A tyrosine on one of the target's helices, its ring able to pack against other side chains and its hydroxyl able to form hydrogen bonds, was the most distinctive residue of the site. The target was a flavin reductase from Micromonospora, possibly a single domain of it, and the binder was a 121-residue nanobody. All structures and binding outcomes described here were computed, and none was checked by experiment.

Target sequence: MTDIPTIHAPCRPDWSCAACKQEWPCVVRKQQLKYLYQGNPVELGNQLRALMEQAGADLPALTEEQLADRFIGWSERPIATPDHS

Starting nanobody: QVQLQESGGGLVQAGGSLRLSCAASGRTSGIISMGWYRQAPGKERELVATIFINGLKVYADSVRGRFTIARDNAKNTVYLQMNSLNPEDTAVYYCNAVEPDYVLHELDHYWGQGTQVTVSS

Residues were numbered sequentially along each chain, without an antibody numbering scheme. That tyrosine, target Tyr35, lay in a helical stretch with Val27, Val28, Gln31, Gln32 and Leu36, which all three CDRs helped to cover. The nanobody framework met the target's N-terminal loops. Each design was made from, and compared with, the best one so far, called the template.

## Design 1: E106R

E106R greatly reduced predicted binding. In the template, CDR3 residue Glu106 only grazed target Leu36, yet with arginine no reliable pose was found. So light a contact did not explain the loss. The charge reversal may have mattered, since the target helix carried basic residues such as Arg29.

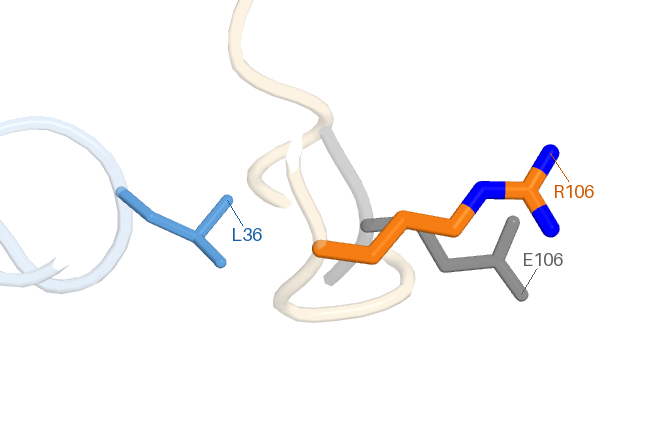
E106R overlaid on the template pose near target Leu36, with the old side chain in gray, the new one in orange and target residues in blue. Here and below, any dashes link polar atoms that lie close in one sampled model; some don't hold up in repeat predictions, and the text doesn't count them.

## Design 2: E106K

With E106K, predicted binding was also sharply reduced. Lysine in place of the glutamate beside target Leu36 left the complex without a dependable pose. Lysine and arginine end in differently shaped groups, so their shared positive charge, or the missing carboxylate, was the likelier cause.

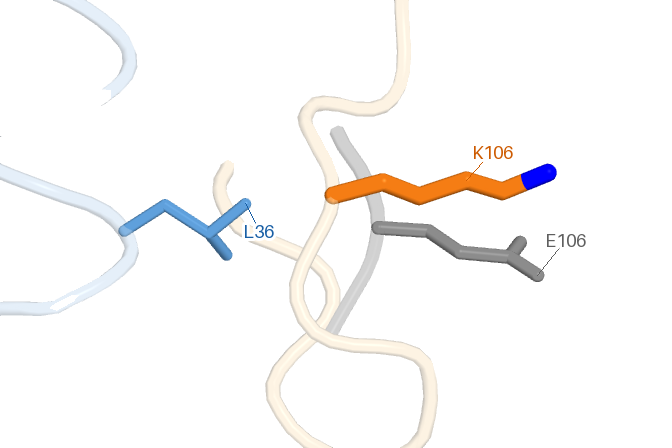
E106K superimposed on the template pose, with target Leu36.

## Design 3: D101H

D101H caused a large reduction in predicted binding. Asp101 in CDR3 had made only marginal contact with target Leu36, and the histidine variant could not be placed with confidence. The contacts offered no explanation, although the aspartate may have supported the loop's shape or supplied useful negative charge.

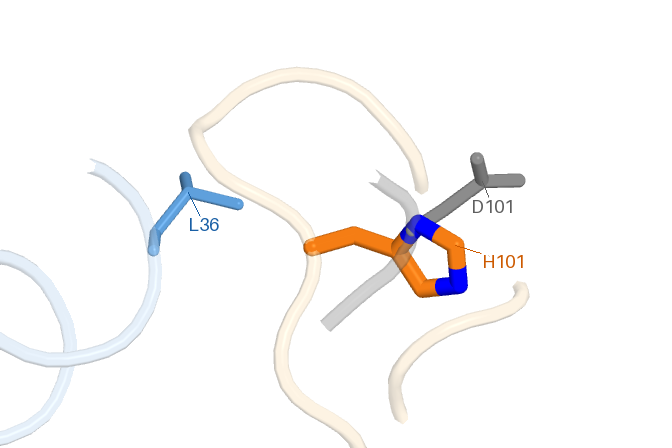
D101H modelled onto the template pose beside target Leu36.

## Design 4: L107S

Predicted binding was strongly reduced by L107S. Leu107 of CDR3 had packed against target Gln32 and Leu36, and serine gave no trustworthy pose. A short, polar side chain probably left that part of the helix uncovered.

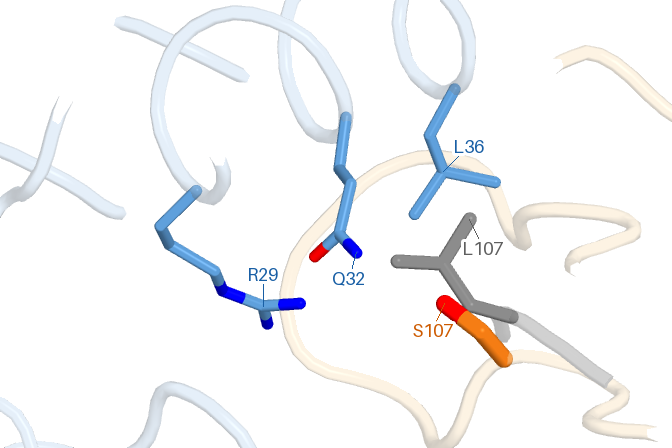
L107S overlaid on the template pose, with target Arg29, Gln32 and Leu36.

## Design 5: L107Q

L107Q likewise left predicted binding much reduced. Glutamine had enough length to replace the leucine against target Gln32 and Leu36, but the binding mode was again uncertain. This suggested that the position needed a nonpolar surface as well as reach.

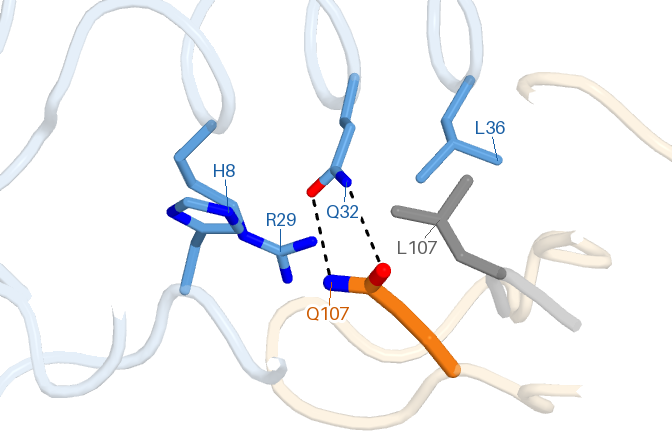
L107Q with target His8, Arg29, Gln32 and Leu36.

## Design 6: I32R+K57R

The pair I32R+K57R reduced predicted binding severely. Binder Ile32 in CDR1 had rested against target Tyr35, whereas Lys57 in CDR2 had no persistent target contact. The double mutant had no reliable pose. Replacing a hydrophobic contact with a charge was the more obvious suspect, but this design could not separate the two mutations.

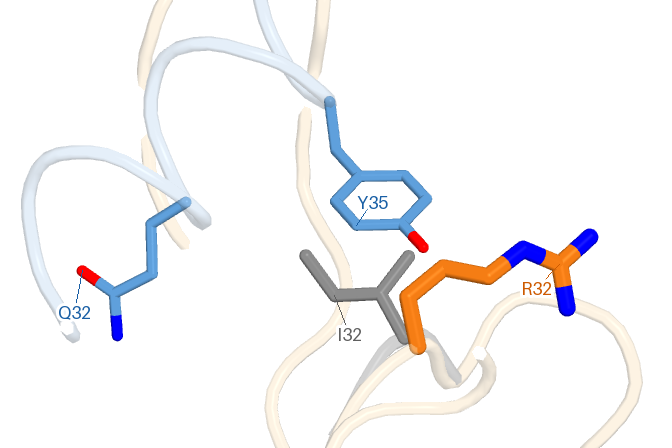
I32R superimposed on the template pose near target Gln32 and Tyr35.

## Design 7: L56H

A steep reduction in predicted binding followed L56H. Leu56 of CDR2 had leaned on target Gln31, and no convincing pose emerged with histidine. A flat, more polar ring may have fitted this spot less well than the branched aliphatic side chain.

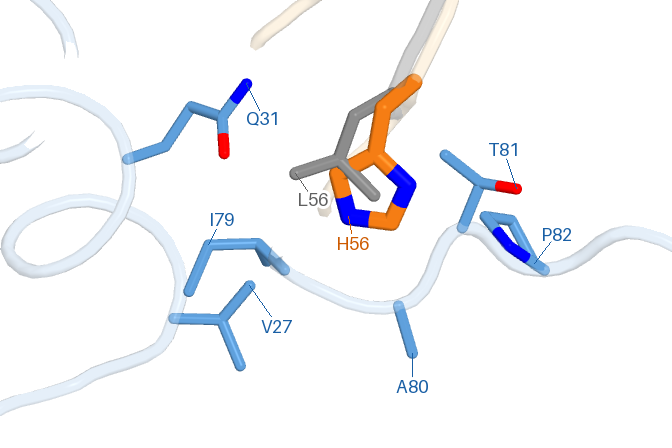
L56H overlaid on the template pose, with target Val27, Gln31 and Ile79 to Pro82.

## Design 8: I32Q

I32Q markedly reduced predicted binding. With glutamine replacing the isoleucine that packed on target Tyr35, the nanobody could not be positioned reliably. A change at binder position 32 alone was therefore enough to unsettle the model, and both substitutions so far were consistent with the tyrosine ring preferring a nonpolar neighbor.

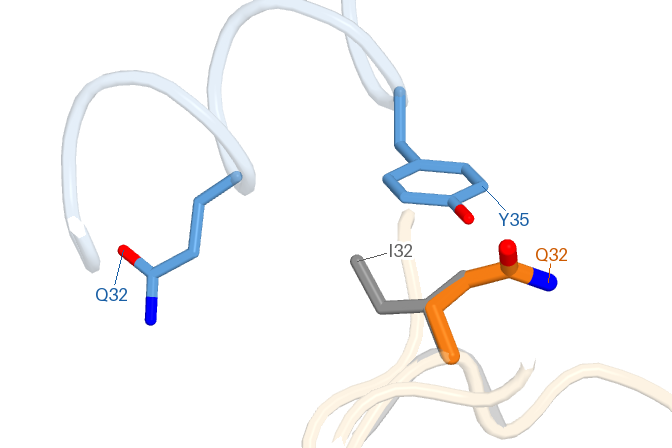
I32Q placed on the template pose, with target Gln32 and Tyr35.

## Design 9: F52Y

Under F52Y, predicted binding was greatly reduced. Phe52 of CDR2 had sat at the center of the helical patch, against target Val28, Gln31, Gln32 and Tyr35. Tyrosine added only a hydroxyl, yet no dependable pose remained. The enclosed position may have offered that group neither room nor a hydrogen-bond partner.

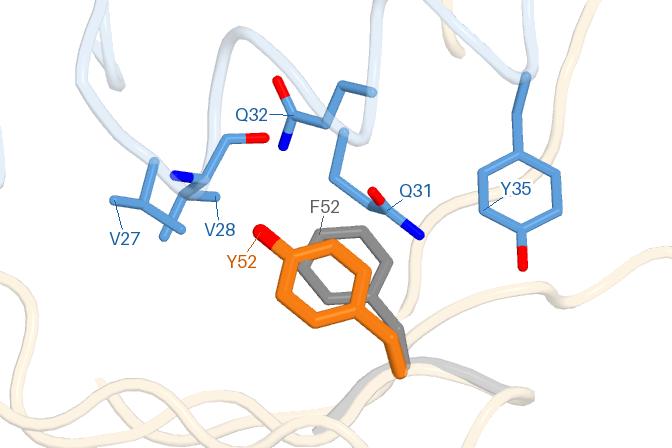
F52Y overlaid on the template pose among target Val27, Val28, Gln31, Gln32 and Tyr35.

## Design 10: H109N

H109N improved predicted binding. His109 of CDR3 had packed on target Ile7, whereas asparagine made no lasting contact with the target. The contacts thus did not account for the gain, although a smaller side chain may have let CDR3 or the target's N-terminal loop settle more easily. This design became the template.

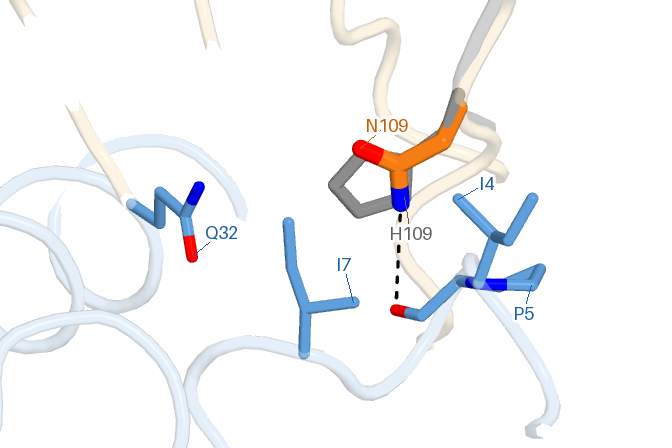
H109N with target Ile4, Pro5, Ile7 and Gln32.

## Design 11: T50I

Predicted binding was essentially unchanged by T50I. Threonine and isoleucine at this CDR2 position both packed against target Val28. Both are beta-branched, and the extra hydrophobic bulk apparently added little. The template kept Thr50.

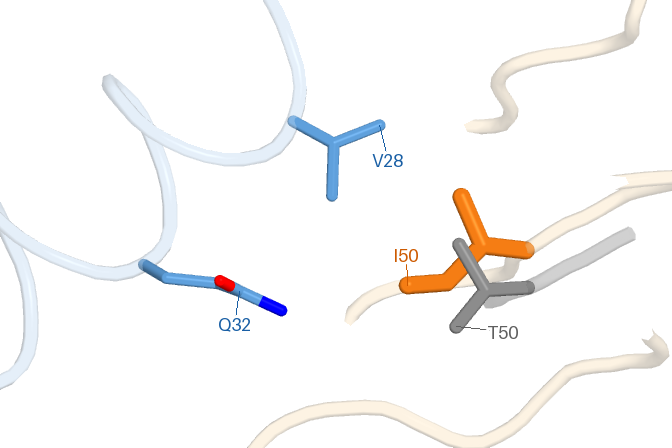
T50I beside target Val28 and Gln32.

## Design 12: F52Y

F52Y, now on the template carrying Asn109, again reduced predicted binding sharply. The phenylalanine had packed on target Val28, Gln31, Gln32 and Tyr35, while the tyrosine variant once more lacked a credible pose. The same result in two backgrounds strengthened the inference that a hydroxyl did not suit this position.

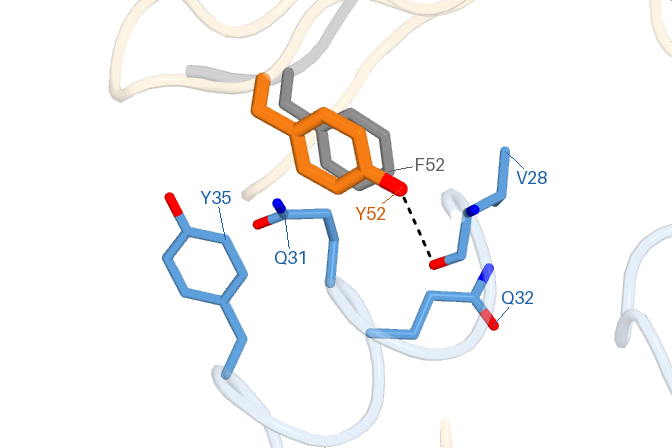
F52Y with target Val28, Gln31, Gln32 and Tyr35.

## Design 13: H105Y

With H105Y, predicted binding was improved. His105 of CDR3 had packed on target Tyr37. The new tyrosine kept that contact and also reached target Asn40, packing against it and forming a hydrogen bond. The longer aromatic side chain seemed well suited to the end of the helix, where a polar partner was available. H105Y joined H109N in the template.

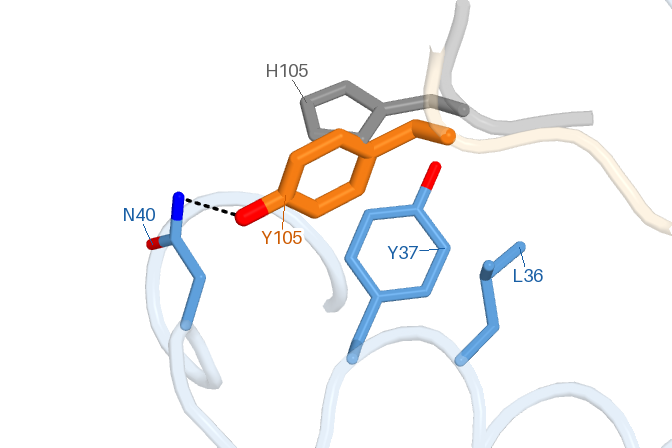
H105Y with target Leu36, Tyr37 and Asn40.

## Design 14: D108Y

D108Y left predicted binding about the same. Neither aspartate nor tyrosine at this CDR3 position made steady contact with the target, which probably explained the tolerance. It also showed that not every acidic residue in the loop was needed. The mutation was not carried forward.

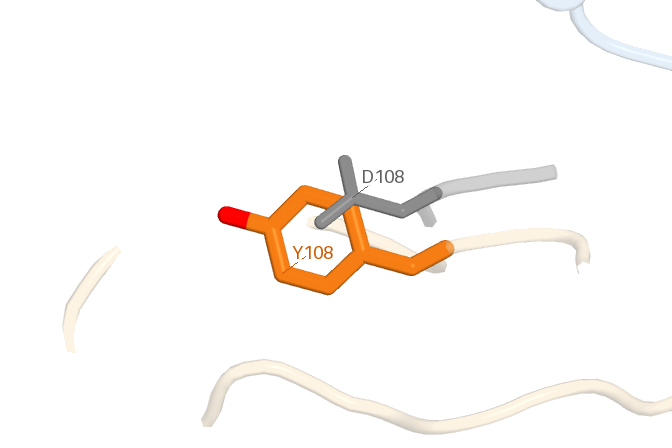
D108Y, with no target residue close enough to be drawn.

## Design 15: L107Y

L107Y brought a large reduction in predicted binding. Like the leucine, tyrosine packed on target Gln32 and Leu36, and it added hydrogen bonds to their backbone. Elsewhere, however, binder Tyr102 lost a hydrogen bond to target Gln38, and binder Tyr105 no longer packed on target Asn40. The larger ring may have displaced the rest of CDR3. Together with the serine and glutamine results, this pointed to a need for a nonpolar side chain of about leucine's size, and Leu107 was retained.

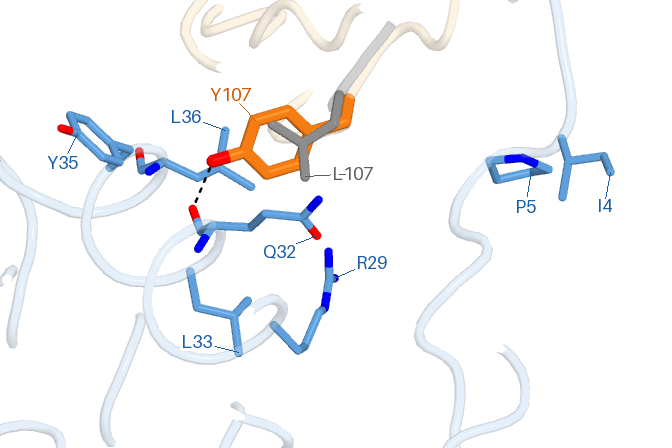
L107Y with target Ile4, Pro5, Arg29, Gln32, Leu33, Tyr35 and Leu36.

## Design 16: I32L+V98A

Together, I32L+V98A improved predicted binding. Binder Leu32 packed on target Tyr35 as isoleucine had, preserving the nonpolar character that arginine and glutamine lacked. In CDR3, Val98 had just brushed target Gln32, and alanine made no stable contact.

Other contacts shifted as well. Binder Asn54 gained a hydrogen bond to target Tyr35, and binder Glu106 now packed on and hydrogen-bonded to target Thr6, while the bond between binder Tyr102 and target Gln38 disappeared. These changes suggested a small reseating of the nanobody, which could not be assigned to either mutation alone. Both entered the template.

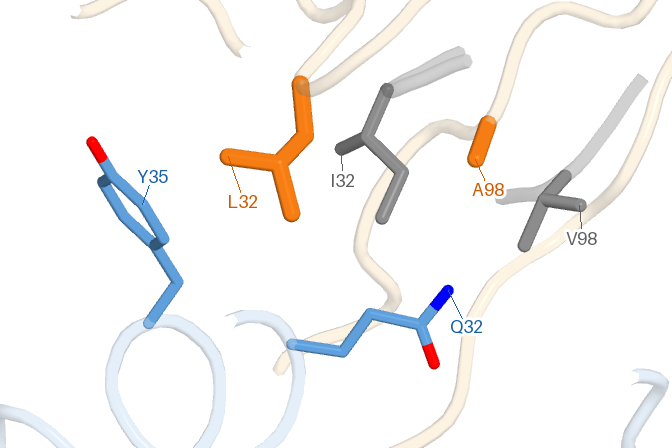
I32L+V98A with target Gln32 and Tyr35.

## Design 17: Y102W

Y102W reduced predicted binding. Tyr102 of CDR3 had packed on target Leu36, and tryptophan extended this to target Tyr35, which binder Pro100 now also touched. At the same time, Tyr35 lost its packing with binder Phe52 and its hydrogen bond with binder Asn54. The bulkier indole appeared to gain contact for CDR3 at the expense of more useful CDR2 interactions, and the template kept Tyr102.

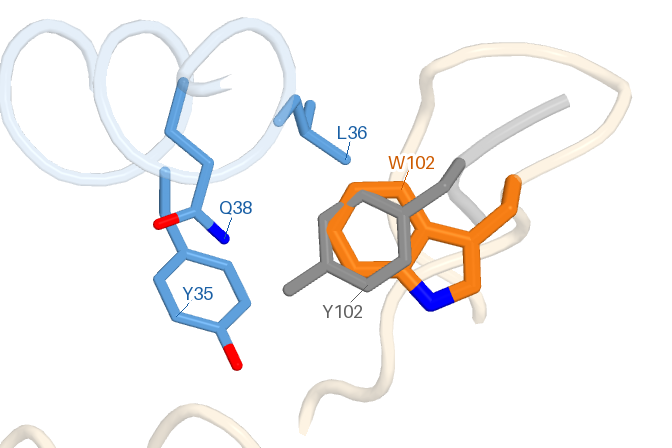
Y102W with target Tyr35, Leu36 and Gln38.

## Design 18: N54R

Predicted binding was heavily reduced by N54R. Asn54 of CDR2 had bridged two parts of the target, hydrogen-bonding to Tyr35 and to the backbone of Ala80. Arginine gave no reliable pose, probably because a long, charged side chain could not reproduce the geometry of the compact amide. The template was left as it was.

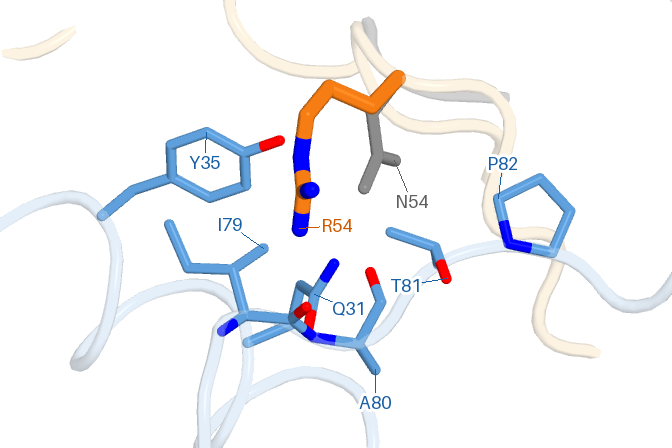
N54R overlaid on the template pose, with target Gln31, Tyr35 and Ile79 to Pro82.

## The resulting design and the target's preferences

The best overall was design 16, which differed from the starting nanobody by I32L+V98A+H105Y+H109N. Its predicted binding was greatly improved over the start, and its interface was modelled with confidence.

Final nanobody: QVQLQESGGGLVQAGGSLRLSCAASGRTSGILSMGWYRQAPGKERELVATIFINGLKVYADSVRGRFTIARDNAKNTVYLQMNSLNPEDTAVYYCNAAEPDYVLYELDNYWGQGTQVTVSS

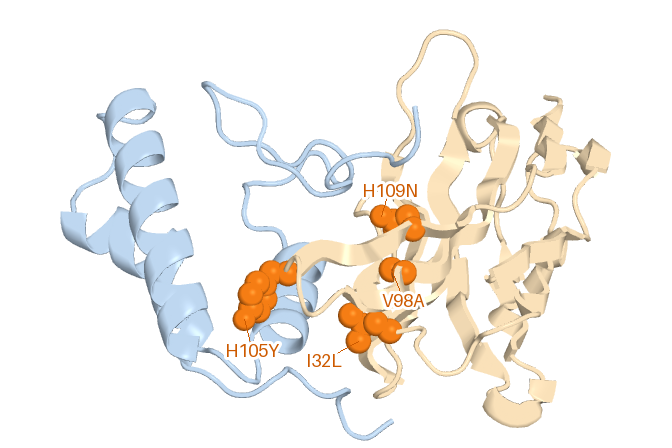
The whole final complex, with the target in pale blue, the binder in pale orange and the side chains that differ from the start as orange spheres.

The predictions favored closely fitted nonpolar side chains over the target helix. Binder Phe52 covered target Val28, Gln31, Gln32 and Tyr35, with Leu32 and Ile53 also against Tyr35. Binder Leu56 packed on target Gln31 and Pro82, Leu107 on Gln32 and Leu36, and Tyr102 on Leu36. Threonine or isoleucine served at binder position 50, next to target Val28.

Around this core, the models favored polar groups with specific partners. Binder Asn54 linked target Tyr35 to the Ala80 backbone, and Tyr105 reached target Asn40. In the final complex, binder Glu106 bonded to target Thr6 and formed a salt bridge with Arg29, a plausible reason why basic residues had fared badly there. Asparagine was preferred to histidine at binder position 109, while position 108 tolerated tyrosine.

The framework contributed contacts that no mutation tested. Binder Tyr37 hydrogen-bonded to target His8, Leu47 to Ala19 through their backbones, and Asp61 to Gln22, while binder Glu44 formed a salt bridge with target Lys21.

The predictions argued against polar replacements at binder positions 32, 56 and 107, a hydroxyl on Phe52, basic residues at 54 and 106, and histidine in place of Asp101. They also disfavored larger aromatics at 102 and 107, where new local contacts came with the loss of others across the interface.